Q: What surface of the target, a flavin reductase from Micromonospora, does this nanobody cover?

A: Mostly loops, with a little helix. One stretch offers hydrophobic side chains and exposed backbone, and a segment much later in the chain adds more of both. The structures and binding effects here are all computed estimates that only experiments could confirm.

Q: The target sequence is MVPADDRRRGACGRTAAPLMPHANPHLPVRPIWLCRACGHPWPCGAARLTLLVEYRGNRTALLIYLATLKEEAAAQLTELTPATPPVNLTDRFLAWARARG

The starting nanobody is QVQLVETGGGLVQAGGSLRLSCAASGRTFSTYAMAWFRQAPGTEREFVALIFRDGKTVYADSVKGRFVISRDNDKNMAYLQMNSLKSEDTAIYYCGAYPGSVFTGGYVGPDSIYWGQGTQVTVSS

Numbering runs sequentially along each chain, with no antibody scheme. How do the two meet?

A: The binder's framework and CDR3 lie along the target's stretch from Val29 to Pro41. CDR2 covers the target's Ile32 and Leu80, and CDR3 also reaches its Thr84, Val87 and Arg92. This design is the current lead, against which each mutant is compared until one displaces it.

Q: The binder's Leu50, in CDR2, packs against the target's Ile32. Is the Leu50→Arg mutant predicted to bind worse?

A: Yes, far worse. No reliable bound arrangement emerges. A long, charged side chain probably cannot shed its water to sit against a hydrophobic one.

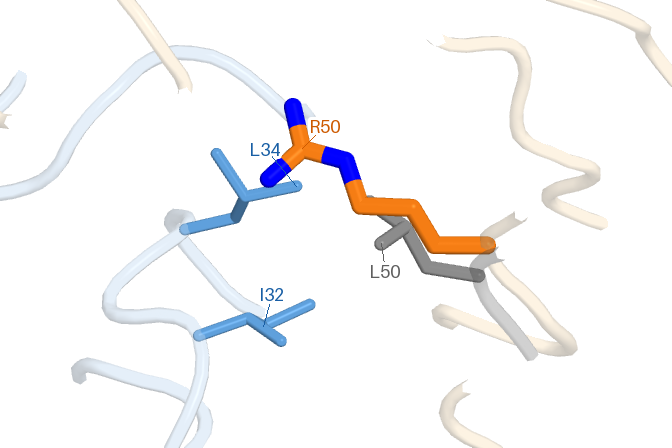
Leu50→Arg beside the target's Ile32 and Leu34, with the old side chain gray, the new one orange and target residues blue. Throughout, dashed lines are the polar contacts of just the one model drawn; only those that persist from model to model count as bonds in the text.

Q: Ile113, in CDR3, rests on the target's His40. Does Ile113→Leu reduce the modelled hold?

A: No, the hold is essentially unaffected. Leucine keeps the same contact, suggesting that this spot tolerates either branching pattern.

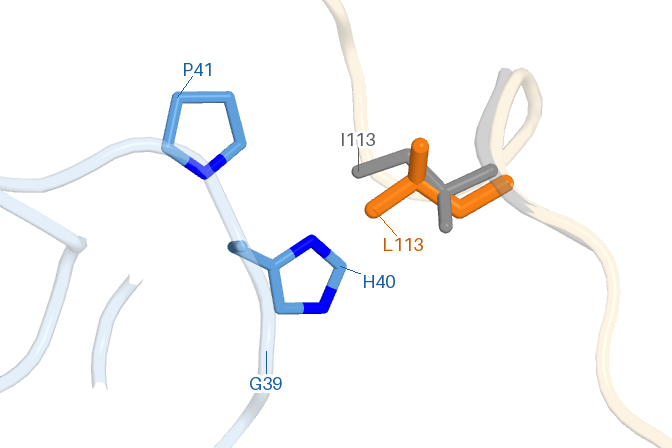
Ile113→Leu with the target's Gly39, His40 and Pro41.

Q: Val58, in CDR2, packs on the target's Pro31 and Ile32. Tyr98, in CDR3, packs on the target's Leu34 and Gly39 and hydrogen-bonds to the Gly39 backbone. Is the predicted effect of Val58→Met with Tyr98→Leu positive, negative or null?

A: Strongly negative. Met58 lies against the target's Glu79 and Leu80 instead, and Leu98 keeps only Leu34. The binder's Glu44 gains a salt bridge to the target's Arg36, but its Leu50 loses Ile32 and its Phe103 loses Leu34. The binder seems to shift, and the cost cannot be assigned to either replacement alone.

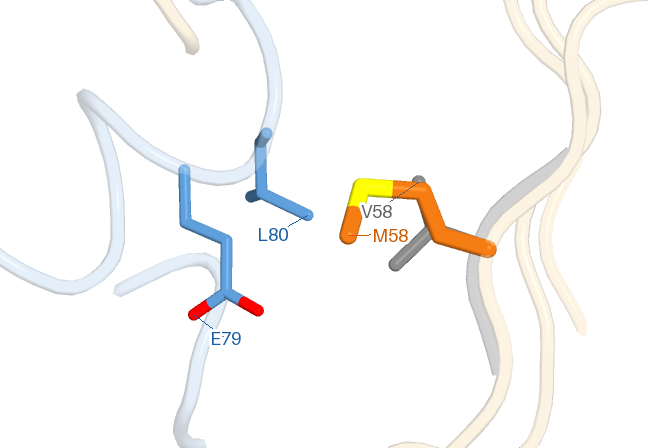
Val58→Met near the target's Glu79 and Leu80, with the old binder superimposed on the new pose.

Q: Does Tyr98→Asp, on its own, help or hurt in the model, given the tyrosine's contacts with the target's Leu34 and Gly39?

A: It hurts badly, leaving no dependable pose. Aspartate is probably too short to stand in for the ring, and it brings a charge toward a leucine.

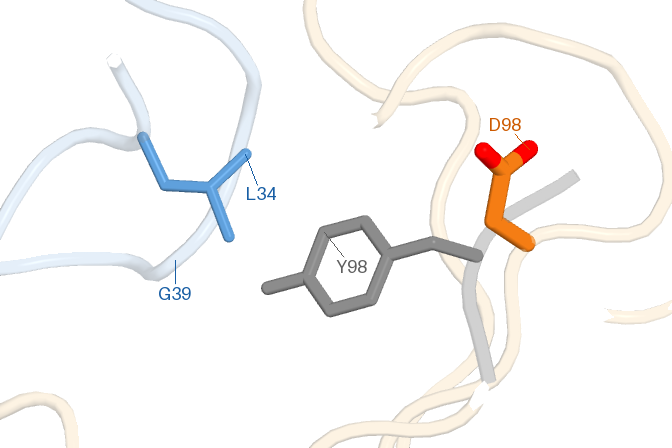
Tyr98→Asp with the target's Leu34 and Gly39.

Q: Tyr98→Ile puts a hydrophobic residue at that same site. Is this mutant expected to bind worse?

A: Yes, much worse. Isoleucine still touches the target's Leu34, but neither packs on Gly39 nor bonds to it. Covering the leucine is apparently not enough.

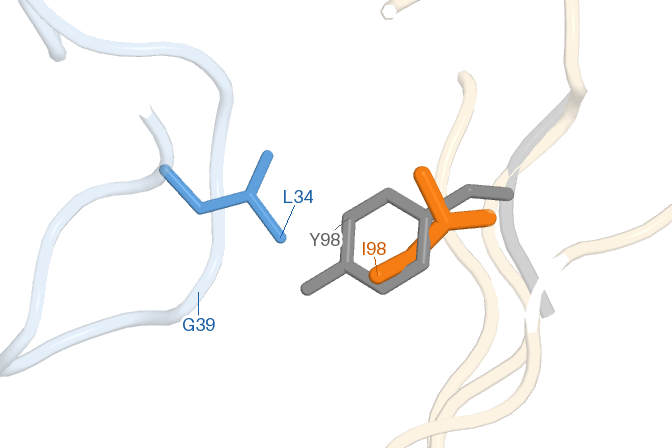
Tyr98→Ile with the target's Leu34 and Gly39.

Q: Phe103, in CDR3, also packs on the target's Leu34. Does Phe103→Asn loosen the predicted grip?

A: No, it stays about the same. Asn103 contacts the target's Leu77 and hydrogen-bonds to Thr81 and the Thr84 backbone. Meanwhile the binder's Val102 leaves Pro41, its Trp115 leaves Gly39, and its Thr104 loses a backbone bond to Val87. The gains and losses may cancel.

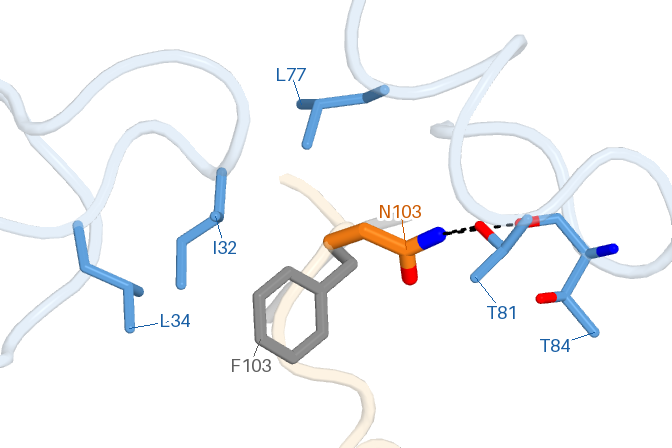
Phe103→Asn among the target's Ile32, Leu34, Leu77, Thr81 and Thr84.

Q: Phe103→Tyr adds a hydroxyl to that ring on the target's Leu34. Is the computed effect on affinity positive, negative or null?

A: Effectively null. Tyr103 gives up Leu34 and only grazes the target's Leu77 and Pro86, so the original contact seems dispensable.

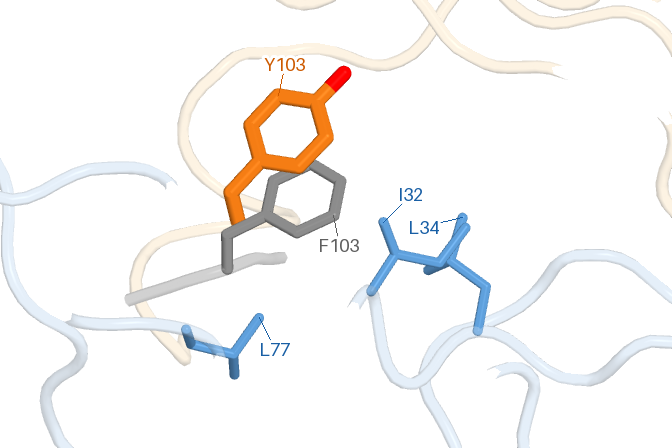
Phe103→Tyr near the target's Ile32, Leu34 and Leu77.

Q: Pro99, in CDR3, has no lasting contact with the target. Does Pro99→Ser help or hurt predicted binding?

A: It helps, and this mutant becomes the current lead. Ser99 makes no consistent contact either. Elsewhere, the binder's Val108 gains the target's Pro41, Phe47 takes over packing on the target's Arg36 from Phe37, and Trp115 leaves Gly39. Proline restricts the backbone, so removing it may let CDR3 settle differently.

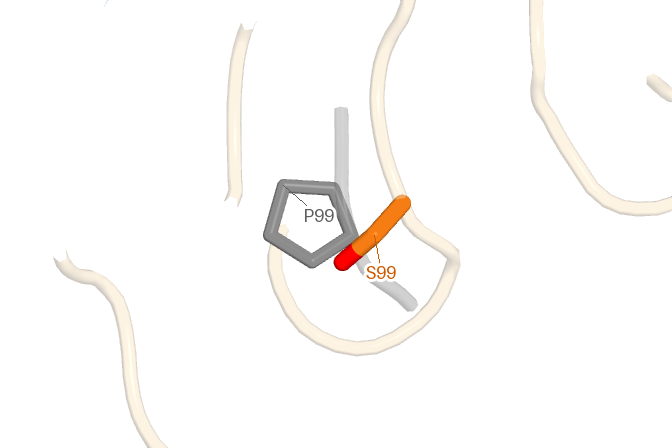
Pro99→Ser, with no target residue near enough to be drawn.

Q: Its neighbor Gly100 also lacks a stable contact. Is Gly100→Glu predicted to bind worse than the Ser99 lead?

A: No, about equally, so it is set aside. Glu100 packs on and hydrogen-bonds to the target's Thr84, and the binder's Gly105 backbone bonds to the target's Asn88. Such bonds may only repay the cost of displacing water.

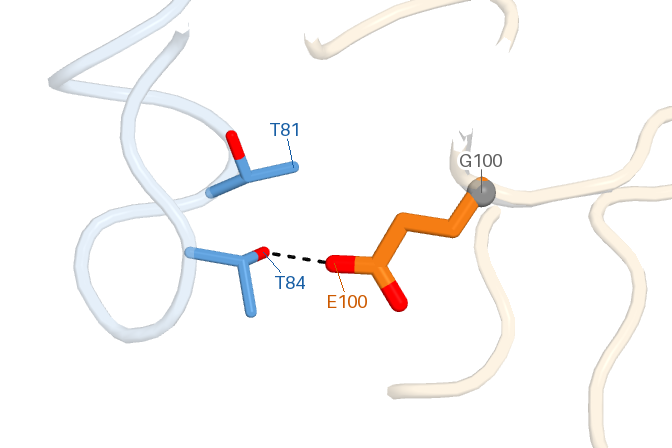
Gly100→Glu with the target's Thr81 and Thr84.

Q: Tyr98→Phe removes just the hydroxyl from the residue that meets the target's Leu34 and Gly39. Does it reduce the modelled hold?

A: Yes, severely. Phe98 keeps Leu34 but loses both the packing and the hydrogen bond at Gly39. Since a ring alone fails, as isoleucine and aspartate do, the likely requirement is a hydroxyl held far enough out to reach that backbone.

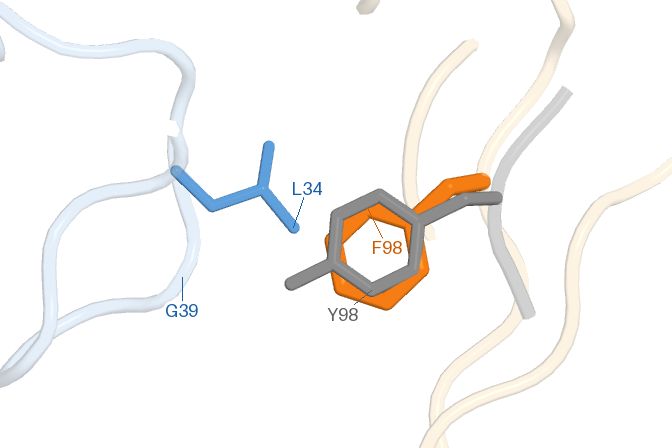
Tyr98→Phe with the target's Leu34 and Gly39.

Q: Asp54, in CDR2, just brushes the target's Leu80. Is the expected effect of Asp54→Asn positive, negative or null?

A: Null, or close to it. Asn54 hydrogen-bonds to the Leu80 backbone, as an amide donor can, and the binder's Phe103 picks up the target's Leu77. The contacts do not explain why this brings no gain.

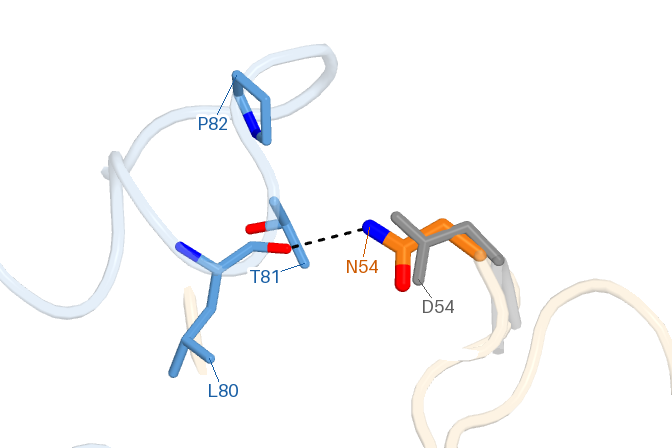
Asp54→Asn near the target's Leu80, Thr81 and Pro82, with the old binder overlaid on the new pose.

Q: Back at Leu50, against the target's Ile32, does Leu50→Met help or hurt in the predictions?

A: Neither. Met50 packs on the target's Leu34 instead, and the binder's Ile113 loses His40. Taken with the arginine result, this suggests that the position needs hydrophobic character more than one exact shape.

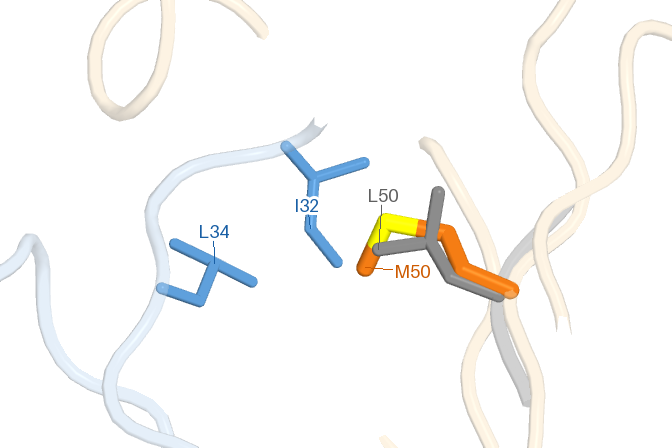
Leu50→Met with the target's Ile32 and Leu34.

Q: Gly105, in CDR3, lightly touches the target's Val87, Asn88 and Arg92. Is the Gly105→Tyr mutant predicted to bind worse?

A: No, better, and Tyr105 joins Ser99 in the current lead. The ring packs on the target's Val87. The binder's Val108 gains His40, while its Thr104 stops packing on Thr84. Tyrosine probably covers hydrophobic surface that glycine, with no side chain, leaves open.

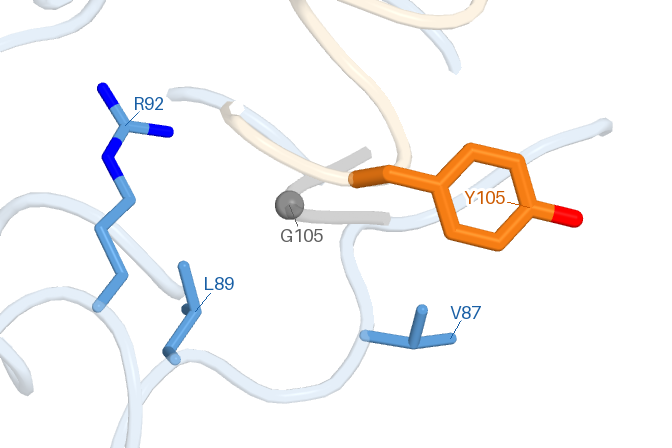
Gly105→Tyr with the target's Val87, Leu89 and Arg92.

Q: Phe52, in CDR2, packs on the target's Ile32 and Leu80, and Gly100 still has no regular partner. Does Phe52→Ile with Gly100→Glu weaken the computed hold?

A: No, the hold becomes firmer, and both replacements enter the current lead. Ile52 keeps only Leu80, and Glu100 scarcely reaches the target's Thr84. The binder's Phe103 now packs on Ile32 and its Lys56 hydrogen-bonds to the target's Glu79 backbone, though its Ile113 loses His40. The smaller residue at 52 may make room for its neighbors, but this mutant cannot separate the two replacements.

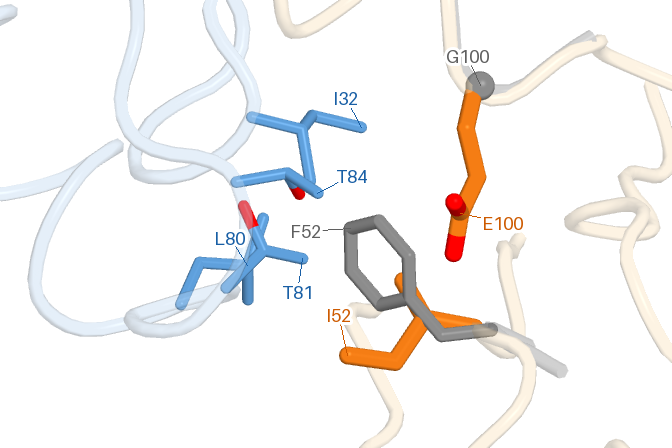
Phe52→Ile and Gly100→Glu with the target's Ile32, Leu80, Thr81 and Thr84.

Q: With Phe103 now on the target's Ile32 and Leu34, is the predicted effect of Phe103→Met positive, negative or null?

A: Roughly null, so phenylalanine stays. Met103 finds no persistent contact, and the binder's Lys56 trades its Glu79 bond for packing on the target's Leu80. As with asparagine and tyrosine, position 103 appears forgiving.

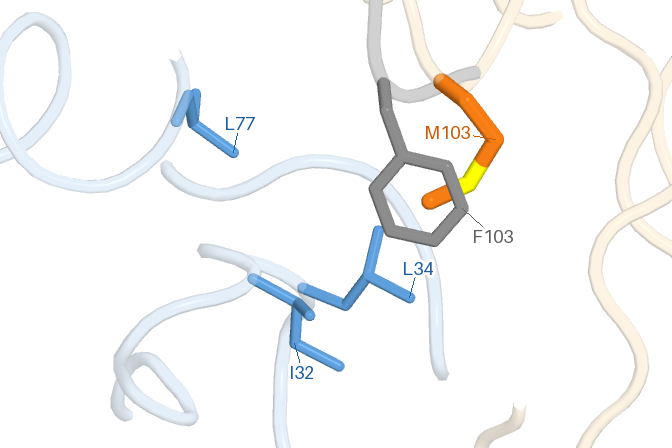
Phe103→Met near the target's Ile32, Leu34 and Leu77.

Q: Ile52 sits on the target's Leu80. Does Ile52→Phe, with Glu100 retained, help or hurt modelled binding?

A: It hurts. Phe52 touches both Ile32 and Leu80 again, but the binder's Phe103 loses Ile32 and its Lys56 loses the Glu79 bond. This isolates isoleucine as the better choice in this background. The ring may crowd the site, although those particular losses cannot be the whole reason, since Phe103→Met gives them up without a penalty.

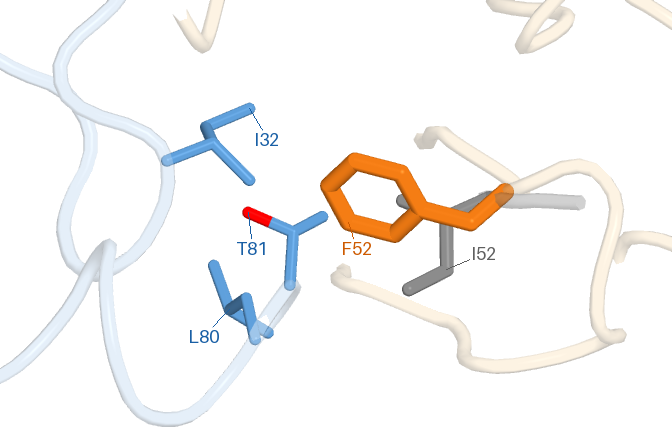
Ile52→Phe with the target's Ile32, Leu80 and Thr81.

Q: Gly106, in CDR3, skims the target's Pro41 and Arg92. Is Gly106→Asp expected to bind worse?

A: Yes, worse. Asp106 forms no stable contact, not even a salt bridge with Arg92, and the binder's Val108 loses the target's His40. The loop may need glycine's small size or backbone freedom here.

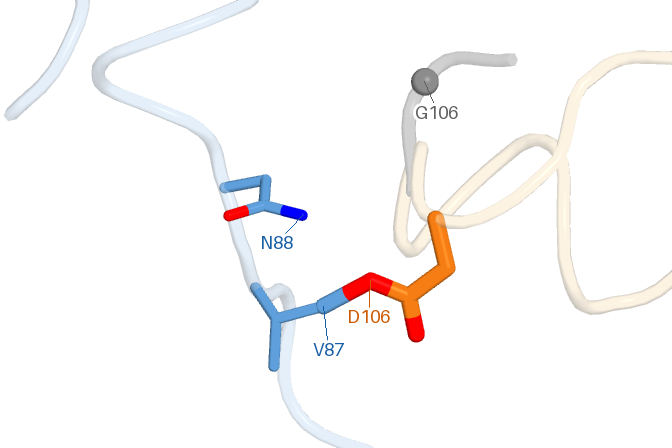
Gly106→Asp near the target's Val87 and Asn88, with the old binder superimposed on the new pose.

Q: Asp54 still only grazes the target's Leu80, as Gly106 does Pro41 and Arg92. Does Asp54→His with Gly106→Asp reduce the predicted hold?

A: Yes, the hold is reduced. Neither new residue keeps a target contact. The binder's Lys56 exchanges its hydrogen bonds to the target's Glu79 and Leu80 backbone for packing on Leu80. Its Thr104 regains Thr84, and its Val108 again loses His40. Gly106→Asp is unfavorable alone and could account for the result, leaving histidine's share unclear.

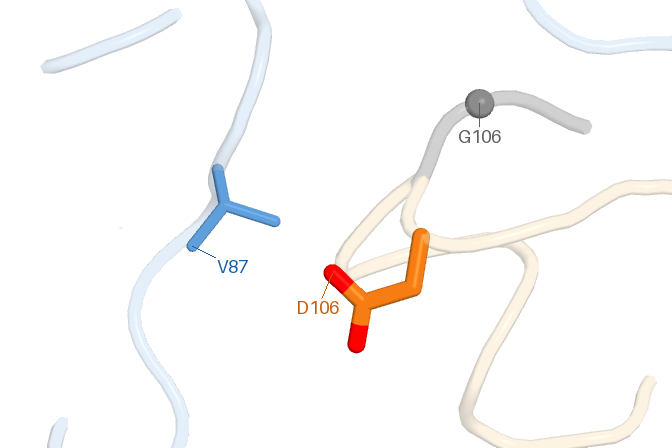
Gly106→Asp near the target's Val87, with the old binder overlaid on the new pose.

Q: Which design comes out best overall?

A: The one carrying Phe52→Ile, Pro99→Ser, Gly100→Glu and Gly105→Tyr. It is predicted to bind far better than the starting nanobody, with a confidently modelled interface.

Its sequence is QVQLVETGGGLVQAGGSLRLSCAASGRTFSTYAMAWFRQAPGTEREFVALIIRDGKTVYADSVKGRFVISRDNDKNMAYLQMNSLKSEDTAIYYCGAYSESVFTYGYVGPDSIYWGQGTQVTVSS

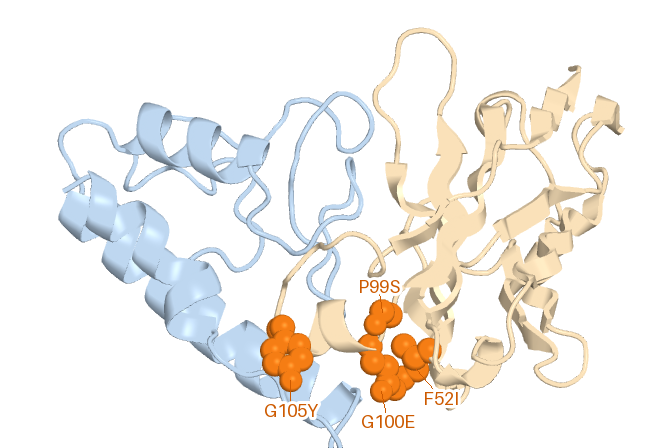
The whole final complex, with the target pale blue, the binder pale orange and the side chains that differ from the start as orange spheres.

Q: What does this target want from a binder?

A: The predictions favor tyrosine at binder position 98 above all, lying on the target's Leu34 and hydrogen-bonding to its Gly39 backbone. They also favor hydrophobic cover around the target's Ile32, with leucine or methionine at 50 and, in the best design, Val58 and the framework's Phe47, which also forms a backbone bond with the target's Arg36. Beside the target's Leu80, isoleucine is preferred to phenylalanine at 52, while the binder's Lys56 bonds to the nearby backbone.

In CDR3, the predictions favor serine over proline at 99, glycine over aspartate at 106, and tyrosine at 105 against the target's Val87, next to the backbone bond from the binder's Thr104. The binder's Val102 and Val108 cover the target's Pro41. Positions 100, 103 and 113 tolerate the replacements tried, and extra hydrogen bonds from 54, 100 or 103 bring no clear gain by themselves. The things to avoid are arginine at 50, a return to phenylalanine at 52, aspartate at 106 and, most consistently, giving up the tyrosine at 98.